Side-chain swaps in a minibinder against a Prevotellaceae heat-shock protein

The target was a heat-shock protein from Prevotellaceae.

Target sequence: MEAFKLVNFKNEYNTNMPIVRSIEGSECEAVCRSLFRSWHVNTLEEFFEKEEQEFVLLDDINAEDEDFDWNKVFNSIGIPVPNEVFINFERFNSIDVFLFKDFCKYFDDIWYPAADDIEVFDASFNWIVSVKHYGAVHYAKI

Starting binder sequence: MAHLLRVKPFLEFQYPETKQELVDVYAEIAGVPPGSGEHQALLKRERRIEKHARALKQLLDEIYDWERRQ

Predicted structure:
């Protein structure tokens, strides 16, 4: 994630953002290729086109709502709550990994309303949840 | 920067709305007994809105600073 979010987190909580690890460089390229293979896309452009055309909107859920709850998201899409989540903030050139509990606890510090478009997935590559900067939540699963 | 420029119109819309939400929540806080559960919930909401407003201002200031350098 961008460094200014890490600074803001440290200023707010006097601790480091609880990122398990950041996947970068050739490891990130390998994760991206594996994800794209599972989703039958070859390029970043094809991936975002698939997201725009095929992902399903969760009508009654918005990420800007004070009562927004990731457990309700996973219940609505019918998959088990993951142990860890992978977060893409833009271009799949760096992926941040969080424990699900920390991602949920600090979601307001990770996803900035009005600013961030993100994809949330995990090591299974079987599901993706997108959160738009205006708070709309879309998903797809294999 | 390209992403921030793409969402700039939405940031510019959201910031004054968020500042108005702060005004509104302060008025609600003034209307409830100190120490009540409702008062505590409103204080938590105020802190969340204030954090959001600070983030919006920070991002807008970055955009405007970058534009002045172009």
């Amino acid at each position: 994630m961008e460094a200014f979010k890490l600074v803001n987190f440290k200023n707010e909580y006097n601790t480091n953002m609880p990122i398990v690890r950041s996947i970068e460089g050739s490891e990130c390229e390998a994760v991206c290729r594996s994800l794209f293979r599972s989703w039958h896309v070859n390029t970043l452009e094809e991936f975002f086109e698939k997201e725009e055309q095929e992902f399903v909107l969760l009508d009654d859920i918005n990420a800007e709502d004070e009562d927004f709850d990731w457990n309700k998201v996973f219940n609505s899409i019918g998959i088990p709550v993951p142990n860890e989540v992978f977060i893409n903030f833009e271009r799949f050139n760096s992926i941040d990994v969080f424990l699900f509990k920390d991602f949920c606890k600090y979601f307001d510090d990770i996803w900035y309303p009005a600013a961030d478009d993100i994809e949330v997935f995990d090591a299974s590559f079987n599901w993706i949840v997108s959160v738009k900067h205006y708070g709309a939540v879309h998903y797809a699963k294999i | 920067m390209a992403h921030l420029l793409r969402v700039k119109p939405f940031l510019e819309f959201q910031y004054p709305e968020t500042k108005q939400e702060l005004v509104d929540v302060y008025a609600e806080i003034a209307g409830v007994p100190p120490g009540s559960g409702e008062h505590q919930a409103l204080l938590k909401r105020e802190r969340r809105i204030e954090k959001h407003a600070r983030a919006l201002k920070q991002l807008l200031d970055e955009i405007y600073d970058w534009e002045r350098r172009q």

All structures and effects on binding here are a prediction model's plausible guesses, not measurements.

The first variant was K51Y+H52M, in the binder's second helix. K51 had hydrogen-bonded to target Y13 and formed a salt bridge with target D109, while H52 had rested against target P113. The variant scored far below the starting design, which remained the incumbent. It had no reliable predicted placement. Losing the charge pair may have hurt, but the swaps could not be judged separately.

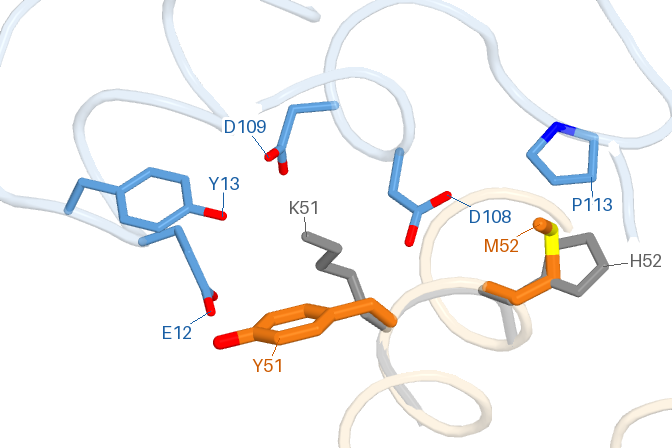
K51Y+H52M, overlaid on the earlier pose near target Y13, D109 and P113, with old side chains gray, new ones orange and target residues blue. These views use one predicted model apiece and draw its polar contacts as dashes; the text counts only contacts that most of the models share.

R48N+H52V changed the same histidine and an arginine that had reached the target's E64 backbone, E66 and D108. This was a much poorer predicted binder, with an uncertain pose. Short, neutral asparagine probably could not replace arginine among those acidic residues.

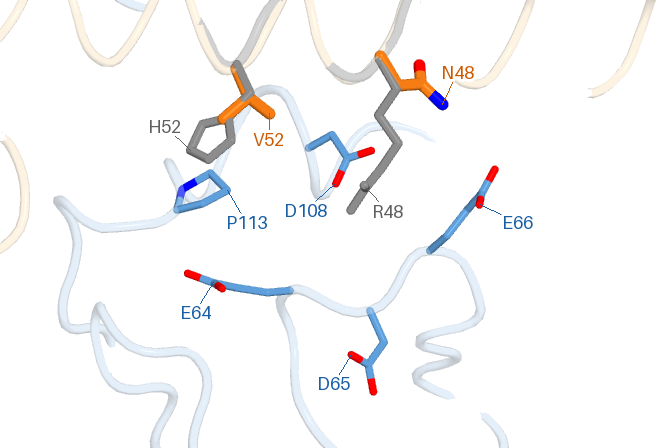
R48N+H52V, overlaid on the earlier pose near target E64, E66, D108 and P113.

F10Y+H52L put leucine beside target P113 and added a hydroxyl to a first-helix ring that had lain against target A114, H133 and Y134. It ranked far lower, leaving no trustworthy contacts to show which swap was responsible.

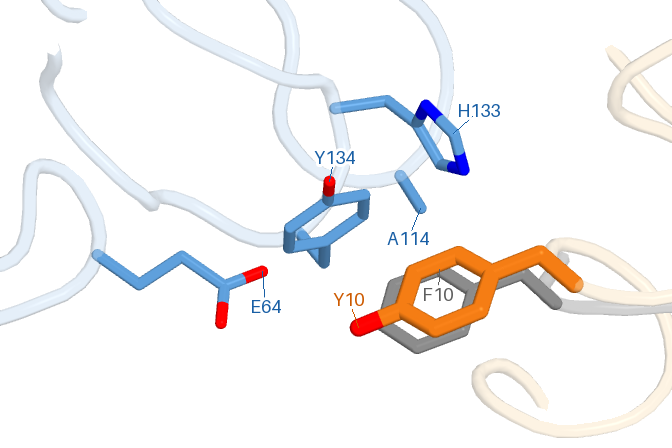
F10Y with target A114, H133 and Y134.

In R6H+Q58W, the outgoing residues had made a salt bridge to target D117 and a hydrogen bond to target N8, respectively. The variant scored far below the incumbent and could not be placed with confidence. Disrupting either polar link might have been costly.

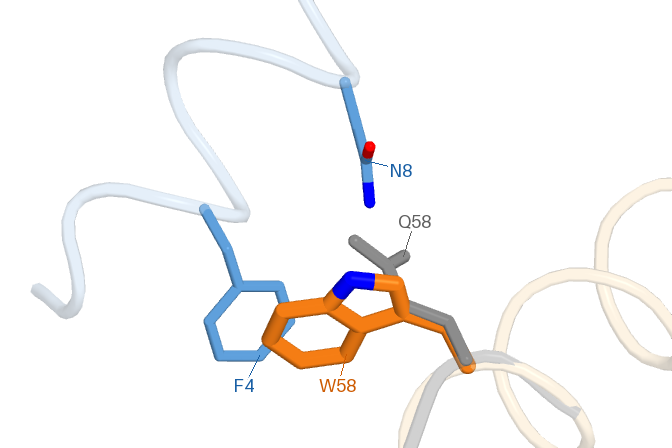
Q58W, overlaid on the earlier pose near target F4 and N8.

V7Y alone replaced a first-helix valine that had sat against target H133. Predicted binding was far poorer, and no dependable pose emerged. A rigid aromatic ring was perhaps hard to accommodate against the target's loops.

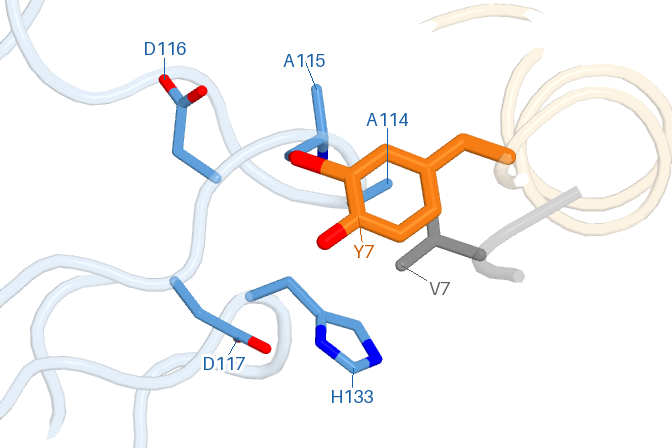
V7Y with target A115, D117 and H133.

V7N+F10Y altered both binder residues that had touched target H133. It ranked much lower, again without a clear placement. Asparagine may have been a poor substitute for valine's nonpolar surface, although its effect was not isolated.

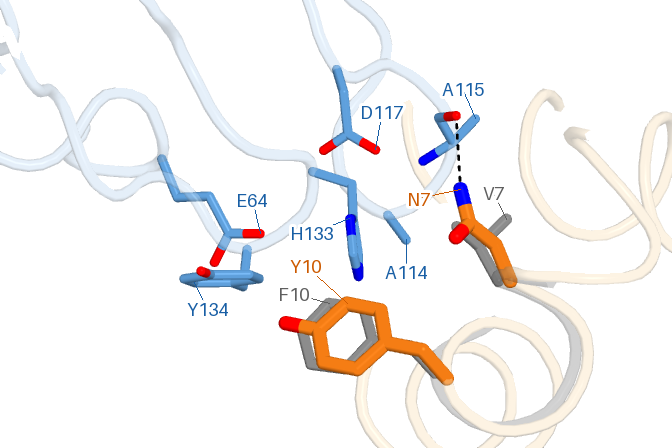
V7N+F10Y with target A114, H133 and Y134.

F10G+Q14S removed the ring beside target A114, H133 and Y134 and shortened a first-helix glutamine that had also met A114. The variant ranked about level with the incumbent and was not kept. G10 made no lasting contact and S14 only grazed target A114, while binder H52 gained a hydrogen bond to the target's P113 backbone. That bond may have offset the lost packing.

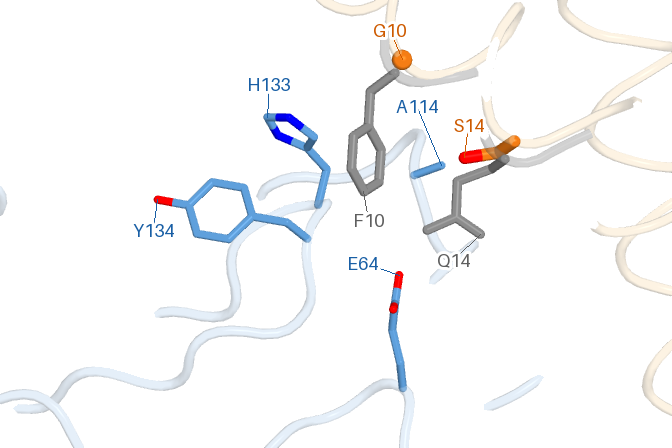
F10G+Q14S with target A114, H133 and Y134.

Next came V7Q+R48H, replacing the valine at target H133 and the arginine at target E64, E66 and D108. It scored far below the incumbent, and its pose was unresolved. Histidine is shorter than arginine and mostly uncharged, so a lost salt bridge was plausible, though Q7 could also have contributed.

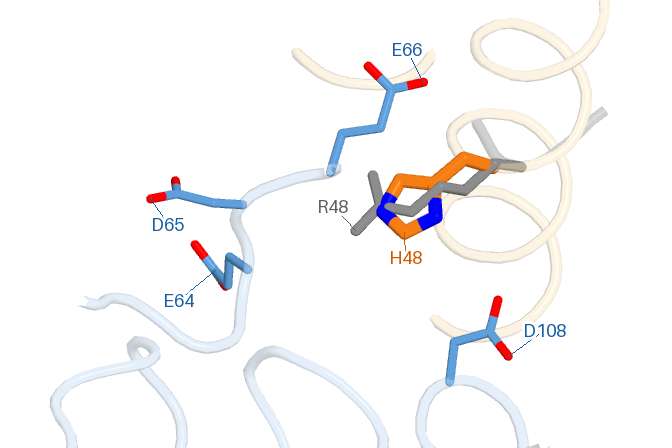
R48H with target E64, E66 and D108.

F10Y+A55I changed the ring at target A114, H133 and Y134 and enlarged a second-helix alanine that had touched target Y112. This variant ranked higher and became the incumbent. Both new residues kept the same partners. Isoleucine may have covered the target's Y112 ring more fully, but neither swap was tested alone. Evidently Y10, previously seen only in losing pairs, could be accommodated.

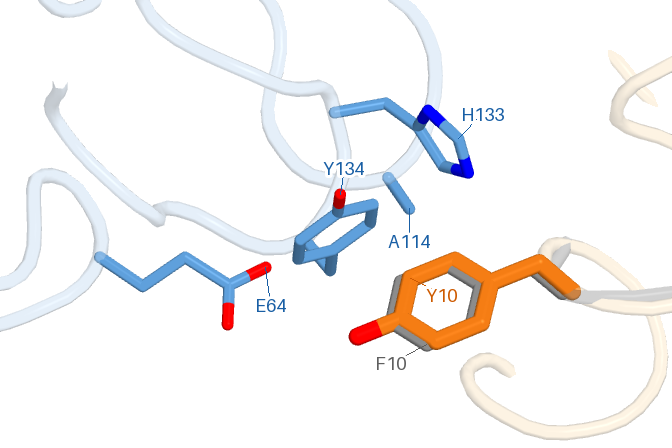
F10Y with target E64, A114, H133 and Y134.

E62M replaced a second-helix glutamate that had made no consistent target contact. The result was a better predicted binder, and the swap was carried forward. M62 settled against target F4, which binder L59 also touched, so its flexible nonpolar chain probably extended a small hydrophobic patch.

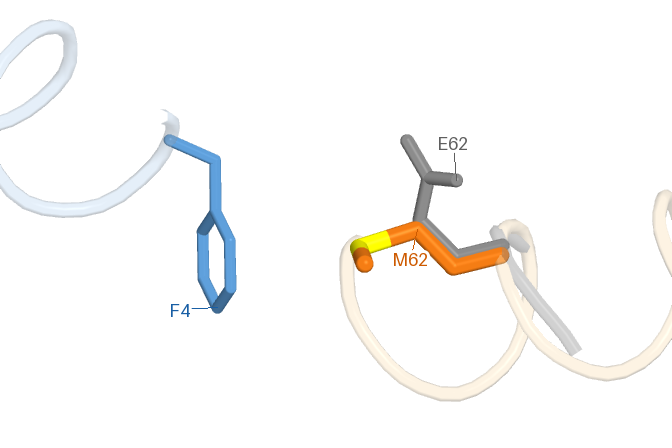
E62M with target F4.

Y10W+H52Y enlarged two rings, one at target A114, H133 and Y134 and the other at target P113. It scored below the incumbent. W10 kept the same neighbors, and Y52 retained target P113 while adding a hydrogen bond to target E64. These contacts did not explain the decline.

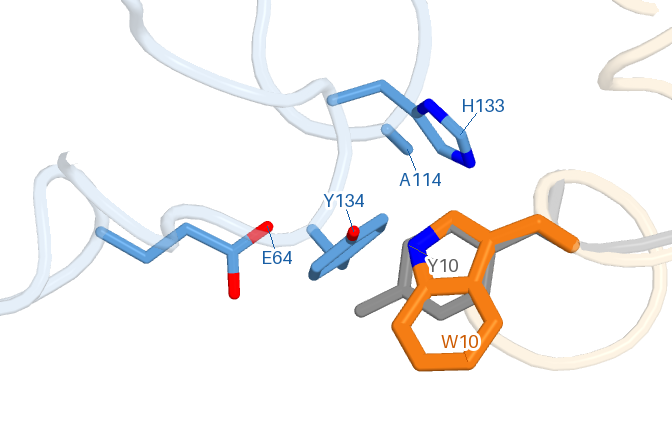
Y10W with target A114, H133 and Y134.

R6I+H52F put nonpolar residues in place of the arginine paired with target D117 and the histidine at target P113. The variant ranked far lower. Neither new residue held a contact, the binder shifted, and it also lost Q14's packing with target A114 and R45's salt bridge to target E66. One or both original residues probably helped set the binder's position.

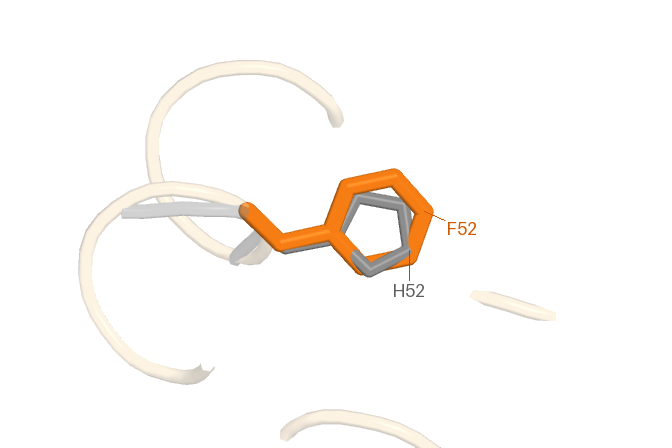
H52F, with the old binder overlaid on the new pose and no target residue near enough to draw.

Q14I exchanged the glutamine beside target A114 for a branched hydrophobic residue. Predicted binding was essentially unchanged, and the incumbent stayed. I14 touched the same alanine, suggesting that extra hydrophobicity offered little here.

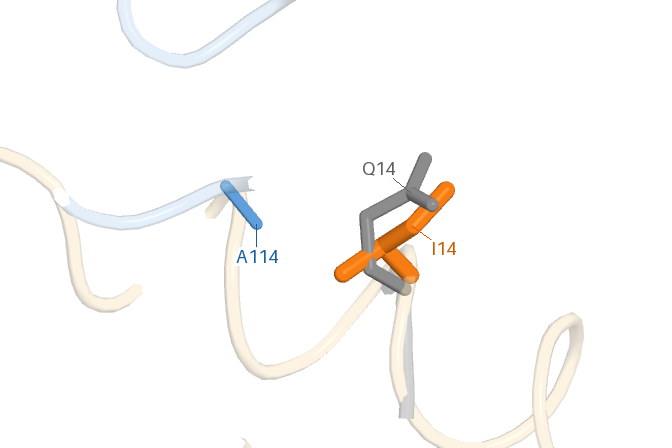
Q14I with target A114.

Q14K+L56K introduced lysines at that glutamine and at a second-helix leucine that had only brushed target P113 and A114. It scored above the incumbent and replaced it. K14 kept target A114 and added a salt bridge to target E64, while K56 stayed marginal. Contact with target A115 passed from binder L11 to V7, and binder K51 lost a salt bridge to target E12. The new charge pair was a likely contributor, though K56 might also have suited this acidic surface.

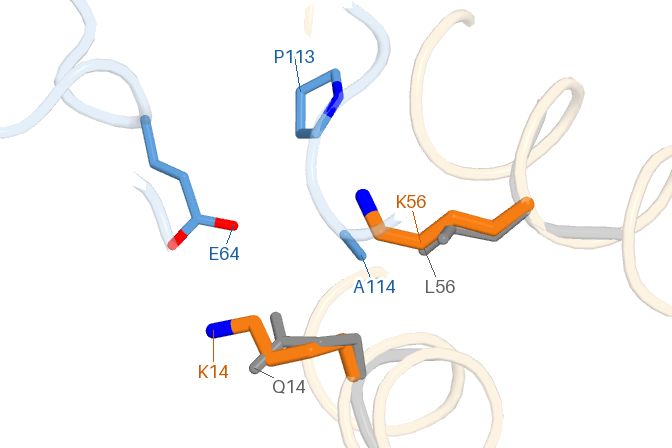
Q14K+L56K with target E64, P113 and A114.

G31S+P34A changed a first-helix glycine and a loop proline, neither in regular contact with the target. The ranking hardly moved, and the swaps were not retained. The new residues also made no stable contact, presumably lying too far from the interface.

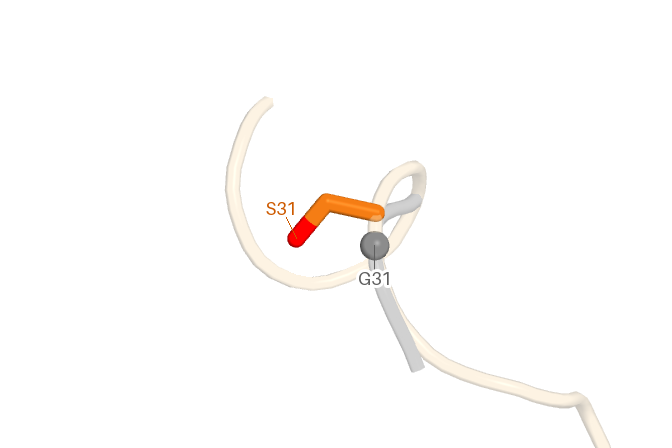
G31S, with no target residue near enough to draw.

V7R+H52R replaced the valine at target A115 and H133 and the histidine that by then touched target P113 and hydrogen-bonded to target D108. It roughly tied with the incumbent, which stayed. R7 formed salt bridges with target E90 and D117 and hydrogen bonds to target H133 and the A115 backbone. R52 paired with target D108 and reached the target's E64 backbone. However, binder H3 lost its contacts with target A115 and D117, while binder R6 lost its D117 bridge and sat near the target's positive R91. The gains and losses may have canceled out.

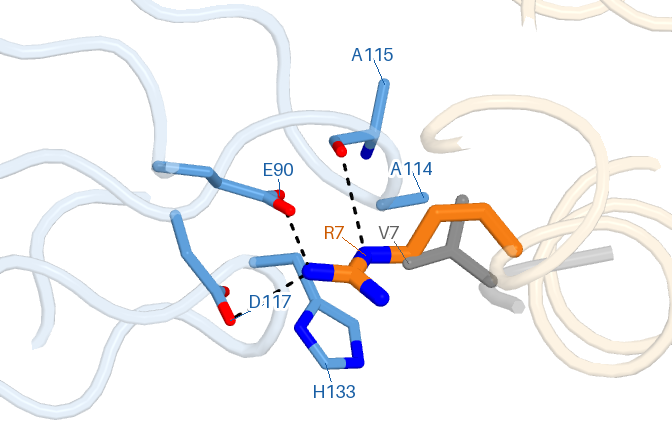
V7R with target E90, A115, D117 and H133.

The best design overall carried F10Y+Q14K+A55I+L56K+E62M. It ranked far above the start and had a confidently predicted interface.

Final binder sequence: MAHLLRVKPYLEFKYPETKQELVDVYAEIAGVPPGSGEHQALLKRERRIEKHARIKKQLLDMIYDWERRQ

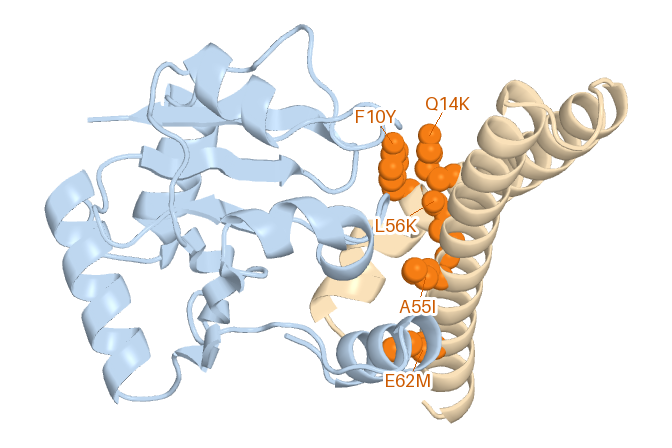
The final complex, with the target pale blue, the binder pale orange and side chains that differ from the start as orange spheres.

Against this target, the predictions favored long, positive side chains facing acidic residues: binder R6 at target D117, K14 at E64, R45 at E66, R48 at D108, K51 at D109 and R54 at E12. They also favored nonpolar packing, with binder I55 on target Y112 and binder L59 and M62 on target F4. Of the retained swaps, only E62M was shown to help by itself. Binder H3, V7, Y10 and L11 lined the target loops around A114 and H133, while binder H52 and Q58 hydrogen-bonded to target D108 and N8.

The predictions argued against tyrosine at binder position 7, where compact valine sufficed and flexible arginine was tolerated alongside R52. They also suggested keeping binder R6, R48, K51 and Q58 and avoiding nonpolar residues or tyrosine at position 52, although that evidence came entirely from paired swaps. Added charge looked most promising where it reached a target carboxylate without displacing another binder residue from it.